# Side-chain changes in a minibinder against a biotin carboxyl carrier protein

The target is the biotin carboxyl carrier protein subunit of acetyl-CoA carboxylase from Eubacteriales.

Target sequence: MAIPVNSPMVGRLISINVQVGDQVKENDPVAALEAMKMEVKIYSPASGAVKEIKAAPGEVVSPDTVILTLE

Starting binder sequence: SAEARAKALIPKYVKKLEKKIKAGKLITYKDIRKIFRDAEKKGLLPTPALQIIFGGFVAYLAALREAGLIDENDDND

This is the structural model for those sequences.
């Protein structure tokens, strides 16, 4: 069962700092977004391997947007 | 707790911005940057749960922008 990593707030995705297959730990930074012209890190909510990248840099994101999934 | 502190501080940030709006002034990105720096210093951003709480304030800022209350010609990036 895949674990989603959502954006924590409205903004625009700057970067995704991991690739499919990378092992991450809970609270590792995995991406960055721009909110109100400020950079905000997106942290993993769990440990696991990156299964799928579902968003791209430049994309507008919100709390409903899944950035990537973990397995 | 940090969550209790976040819930107490966000209304204070809102009140500061609303005072400026009531005075007939636009909110600047410098104003917003100061709030983000204060929130980070006070430990309001380092986890997903805290970021979600602060995200409610970011939604409020987005509403201010939609209402034309943020100075979009601000060079304080």
């Amino acid at each position: 069962m895949a674990i989603p990593v959502n954006s924590p707030m409205v903004g625009r995705l700057i970067s995704i700092n991991v690739q499919v297959g990378d092992q991450v730990k809970e609270n590792d930074p995995v991406a960055a977004l721009e909110a109100m012209k400020m950079e905000v890190k997106i942290y993993s909510p769990a440990s696991g391997a990156v299964k799928e990248i579902k968003a791209a840099p430049g994309e507008v994101v919100s709390p409903d947007t899944v950035i990537l999934t973990l397995e | 707790s940090a969550e209790a502190r976040a819930k107490a501080l966000i209304p204070k940030y809102v009140k500061k911005l609303e005072k400026k709006i009531k005075a007939g002034k636009l909110i600047t990105y410098k104003d917003i940057r100061k709030i983000f720096r204060d929130a980070e210093k006070k430990g309001l951003l380092p986890t997903p749960a805290l970021q979600i709480i602060f995200g409610g304030f970011v939604a409020y800022l987005a509403a201010l922008r939609e209402a034309g209350l943020i100075d979009e010609n601000d060079d304080n990036d």

All structures and changes in binding described here come from prediction, not measurement.

## Helix 3 beside target P8 and Y43

Step 1 makes the binder mutation Q51I in helix 3, where the glutamine lies against target P8 and Y43 and hydrogen-bonds to the backbone of target K41. Computed binding goes down, so the starting design remains the template, the best design so far. The variant cannot be placed reliably; perhaps the β-branched isoleucine fits too poorly to repay the lost hydrogen bond.

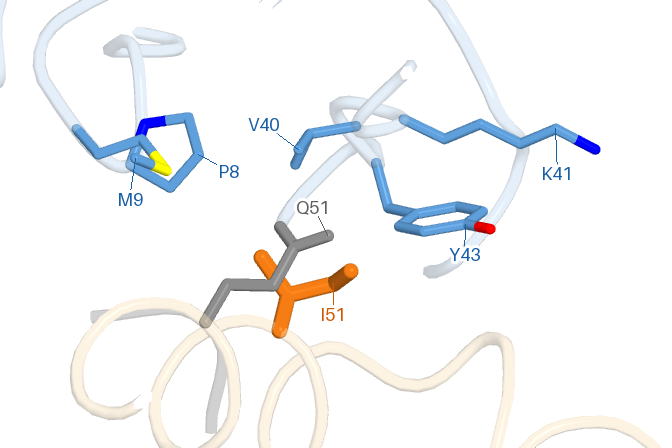
Q51I, with the old side chain in gray, the new one in orange and nearby target residues, including P8, K41 and Y43, in blue. These views use one predicted model apiece and draw its polar contacts as dashes; a bond that most other predictions lack is treated as absent in the text.

Step 2, P48Y, replaces a helix 3 proline that rests on target Y43. The modelled interaction gets much stronger, and Y48 enters the template. The tyrosine spans target N6, P8, Y43 and P45 and hydrogen-bonds to the N6 backbone, while its own backbone bonds to target N27. Binder F36 and T47 now reach target V40 and N27, respectively, and binder Q51 bonds to the target Y43 backbone. The large, polar-tipped ring probably covers surface that proline cannot reach.

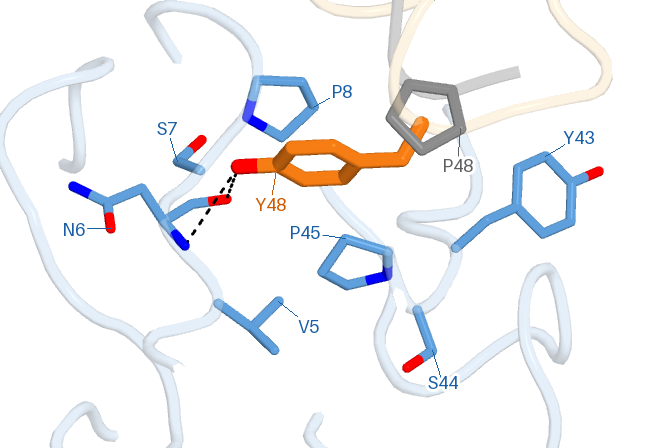
P48Y beside target N6, P8, Y43 and P45.

## Around target M36 and the binder loops

Step 3 introduces I32Y in helix 2, where the isoleucine contacts target M36. The modelled interaction gets weaker, and I32 stays. The tyrosine keeps that contact and hydrogen-bonds to the M36 backbone, and binder D74 forms a salt bridge with target K37. However, binder Y29 and F36 lose their hold on M36, suggesting that disturbed packing outweighs the polar gains.

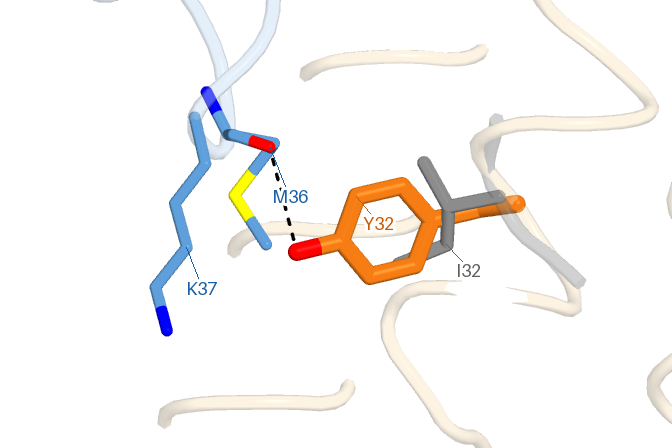
I32Y beside target M36 and K37.

Step 4 combines two loop mutations, P46N and D77W. The proline grazes target N27 and Y43, while the aspartate has no consistent partner. Computed binding goes up, and both join the template. The asparagine only brushes target Y43, the tryptophan lies against target K37, and binder Y48 loses its packing with target N6. The new lysine contact or a more flexible loop could be responsible, but neither mutation is tested alone.

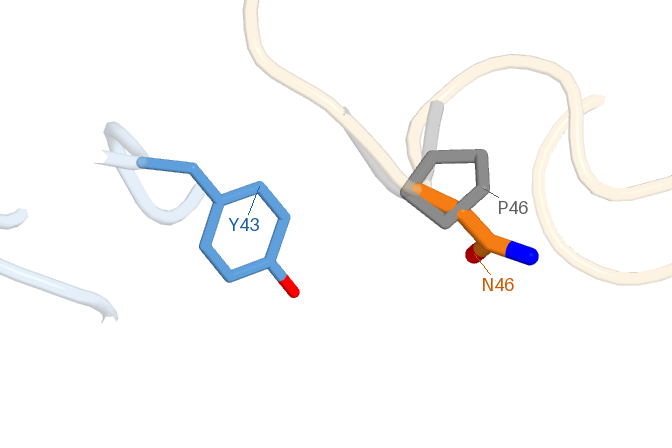
P46N near target Y43.

Step 5 pairs I32L in helix 2 with R65Y in helix 3, replacing two residues that touch target M36. Computed binding drops sharply, and both are discarded. No dependable pose emerges, so the contacts cannot show which mutation is at fault.

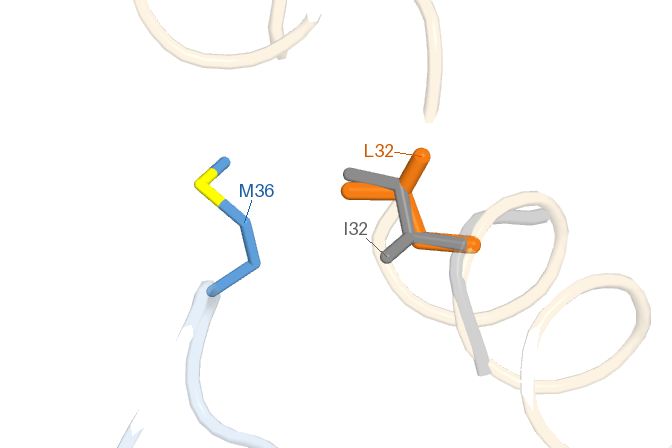
I32L near target M36, with the variant overlaid on the earlier design's pose.

Step 6 makes Y29F in helix 2 together with the reversion W77D. The tyrosine contacts target M36 and K37, and the tryptophan contacts K37. Computed binding is essentially unchanged, and the template keeps Y29 and W77. Phenylalanine preserves both ring contacts, while the aspartate leaves K37. Unless the effects cancel, neither the hydroxyl nor the tryptophan appears to contribute much.

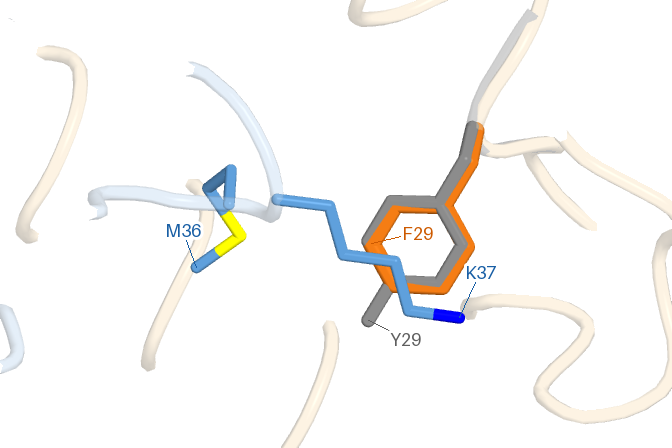
Y29F beside target M36 and K37.

Step 7 combines L61V in helix 3 with I70M in a loop. The leucine sits against target M36, which the isoleucine only skims. The modelled interaction gets much weaker, and neither is kept. The pose is uncertain; valine may be too short to reach M36, although I70M could also be responsible.

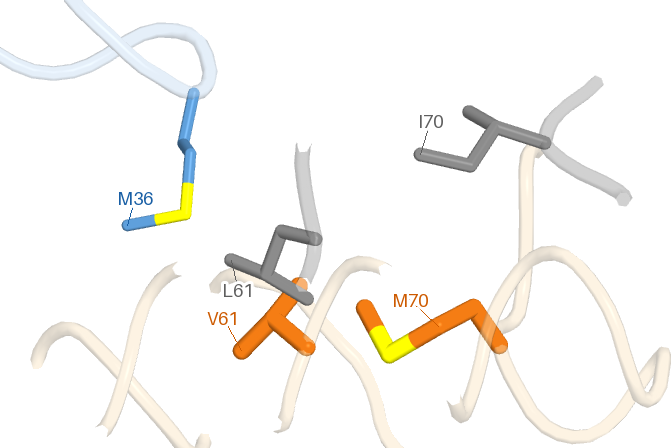
L61V and I70M around target M36.

## Helices 2 and 3 across target M9, M38 and Y43

Step 8, V58I, adds one carbon to a helix 3 residue that contacts target M9. Computed binding falls, so V58 stays. The isoleucine touches target M36 as well as M9, and no lost contact explains the decline. Crowding is one possibility.

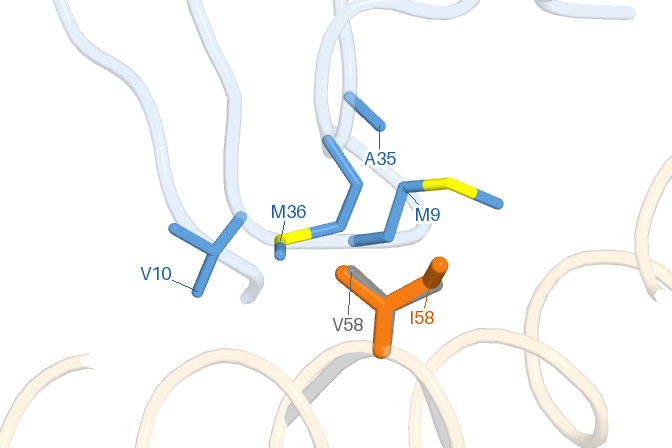
V58I among target M9, V10, A35 and M36.

Step 9 tests Q51L. In the current template, the glutamine rests on target P8 and Y43 and hydrogen-bonds to the backbones of target K41 and Y43. The modelled interaction gets stronger, and L51 is carried forward. Leucine gives up both bonds but keeps the packing and adds target M9, while binder Y48 regains its packing with target N6. Since isoleucine lowers computed binding here, shape probably matters alongside hydrophobicity, although the two are tested on different templates.

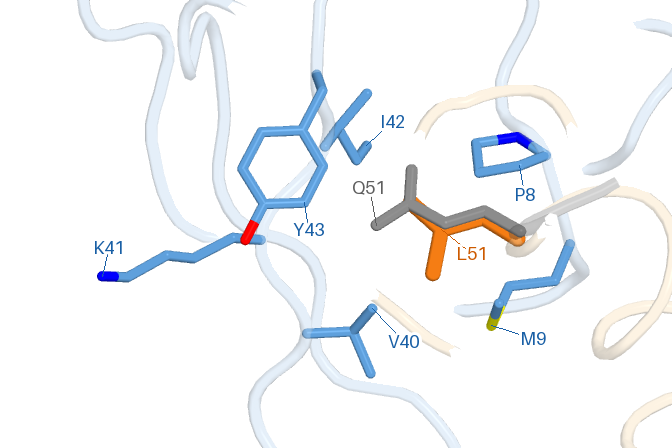
Q51L beside target P8, M9, K41 and Y43.

Step 10 joins R33L in helix 2 with L45I in a loop. The arginine lies along target M38, and the leucine at 45 grazes target Y43. Computed binding goes down steeply, and the template stands. With no reliable pose the cause is unresolved, though losing the long arginine side chain beside M38 may contribute.

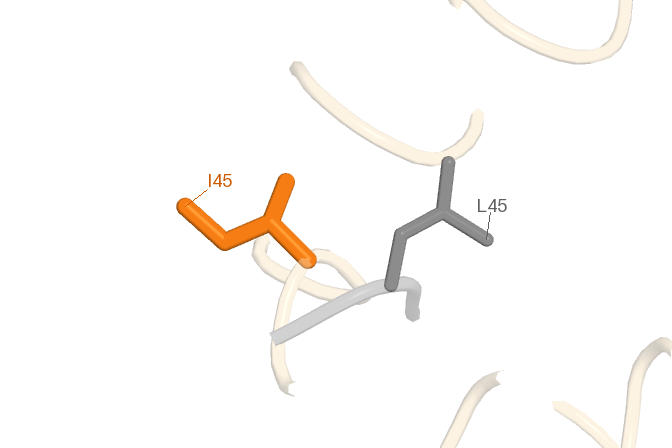
L45I overlaid on the earlier design's pose, with no target residue close enough to draw.

Step 11, Y48M, replaces the ring that covers target N6, P8, Y43 and P45 and bonds to the N6 backbone. The modelled interaction becomes far weaker, and Y48 is retained. The variant has no well-defined placement. Flexible methionine presumably replaces neither the flat ring nor its hydroxyl.

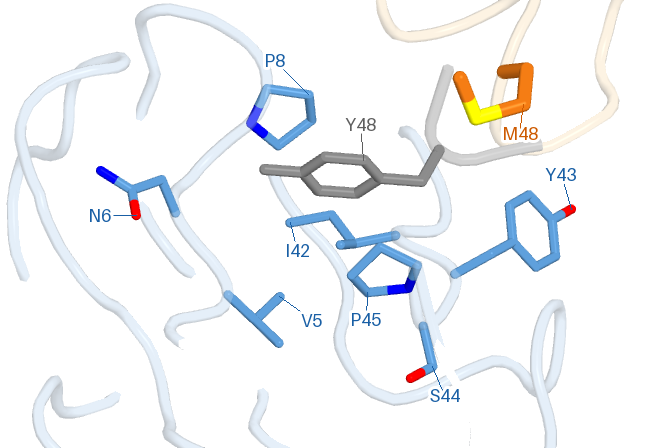
Y48M overlaid on the earlier design's pose, near target N6, P8, Y43 and P45.

## Helix 3 between target M9 and M36

Step 12 makes V58L at the valine that contacts target M9. A large fall in computed binding follows, and the mutation is dropped. Leucine reaches target M9 and M36, but binder F36 loses M36, suggesting that the longer side chain disrupts its neighbour's packing.

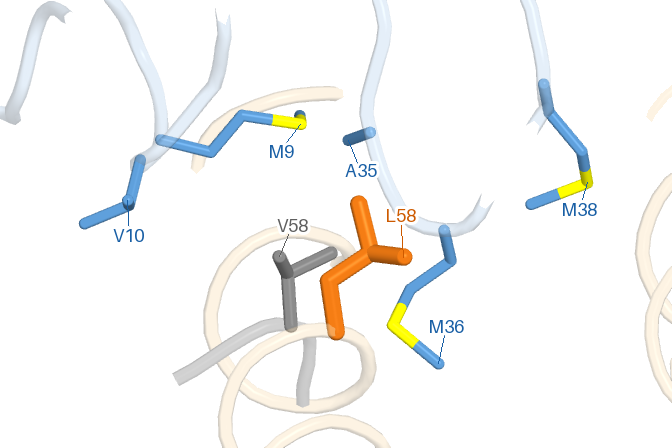
V58L among target M9, A35, M36 and M38.

Step 13, V58K, exchanges the same valine on target M9 for a charged residue. The modelled interaction gets much weaker, leaving the template unchanged. No trustworthy pose results, plausibly because lysine brings both length and charge into a tight, nonpolar site.

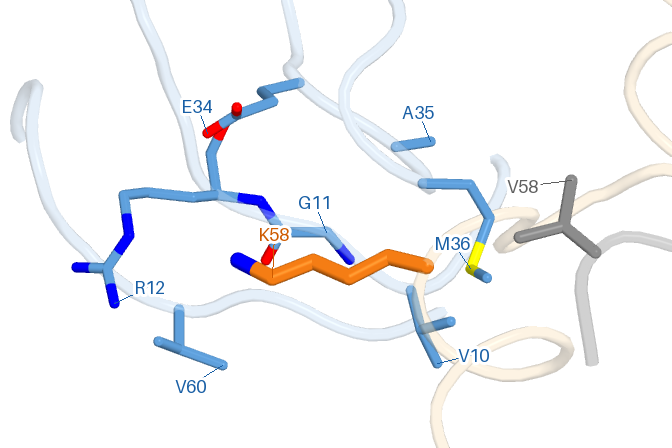
V58K overlaid on the earlier design's pose, near target V10, R12, E34 and M36.

Step 14 combines G55Y and V58I in helix 3. The glycine lightly touches target P8 and M9, and the valine rests on M9. Computed binding drops heavily, and neither is adopted. The tyrosine contacts target M9, V10 and P63, and the isoleucine target M9 and M36. Binder I32 and F36 both lose target M36, and F36 also loses target V40. The fall exceeds that for V58I alone, so the ring may wedge the surfaces apart, although the template has since gained L51.

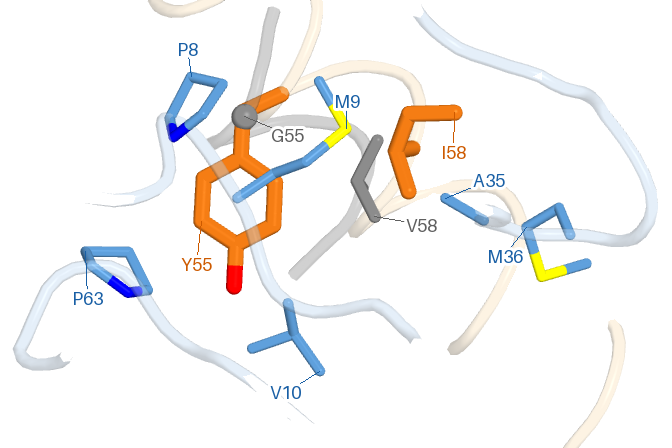
G55Y and V58I beside target P8, M9, V10, M36 and P63.

Step 15, V58F, puts an aromatic ring in place of the valine against target M9. The modelled interaction weakens greatly, and V58 remains. Phenylalanine reaches target M9, A35, M36 and V40, but binder F36, Y48 and L51 lose target M36, P8 and M9, respectively. Its bulk seems to unseat contacts across the interface.

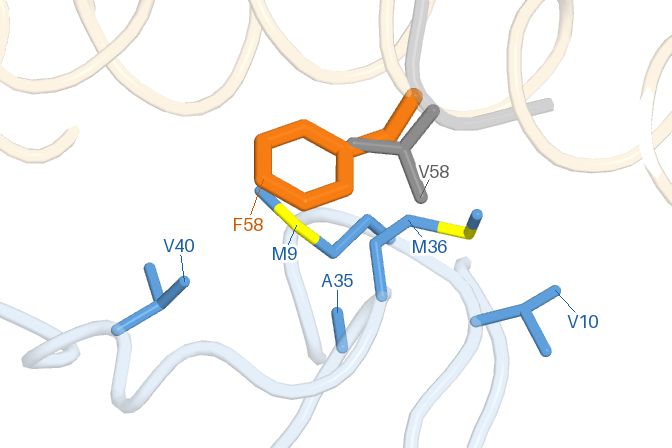
V58F among target M9, A35, M36 and V40.

Step 16 pairs A49K with V58M in helix 3. The alanine has no lasting target contact, and the valine meets target M9. Computed binding goes far down, and both are rejected. The lysine finds no steady partner, while the methionine touches target M9, A35 and M36. Binder F36 loses target M36 and V40, and binder Y48 trades packing with target N6 for a backbone hydrogen bond to target N27. This resembles the other enlargements at 58, though an effect of A49K is not excluded.

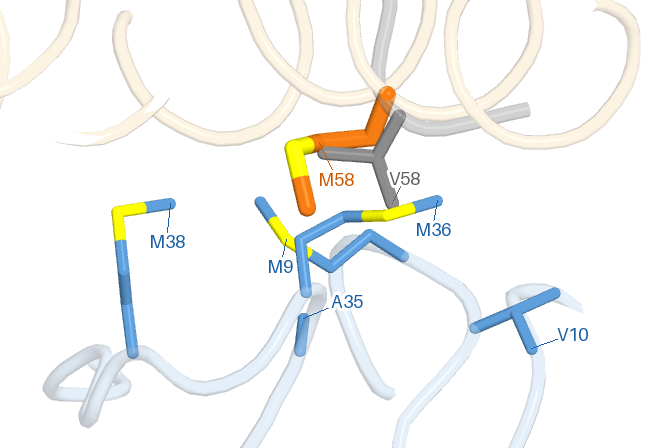
V58M among target M9, A35, M36 and M38.

## The whole interface

The best design carries P46N, P48Y, Q51L and D77W. Its interface is confidently predicted, and its modelled interaction is much stronger than that of the starting design.

Final binder sequence: SAEARAKALIPKYVKKLEKKIKAGKLITYKDIRKIFRDAEKKGLLNTYALLIIFGGFVAYLAALREAGLIDENDDNW

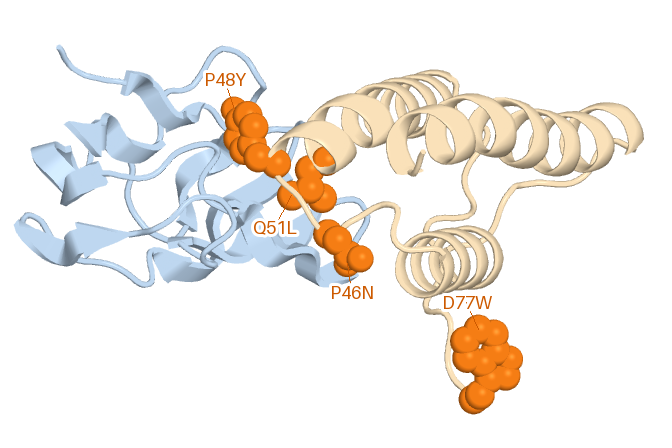
The final complex, with the target in pale blue, the binder in pale orange and side chains that differ from the start as orange spheres.

The predictions favor a binder that covers two largely nonpolar patches. Around target P8 and Y43, they favor tyrosine at binder position 48, for broad packing and a hydrogen bond to the target N6 backbone, and leucine at 51. Binder T47 and I52 add contacts with target N27 and P8, respectively.

At the second patch, binder Y29, I32, F36, L61 and R65 surround target M36, while binder R33 and F36 cover target M38. The predictions favor keeping these rings and aliphatic chains, with phenylalanine apparently tolerated at 29. Between the patches, the compact binder V58 on target M9 is preferred to every replacement tried.

The models disfavor added bulk or charge at binder position 58, isoleucine at 51, methionine at 48, and tyrosine at 32 and probably 55. Whatever contacts it gains, every variant seen to separate binder F36 from target M36 has lower computed binding.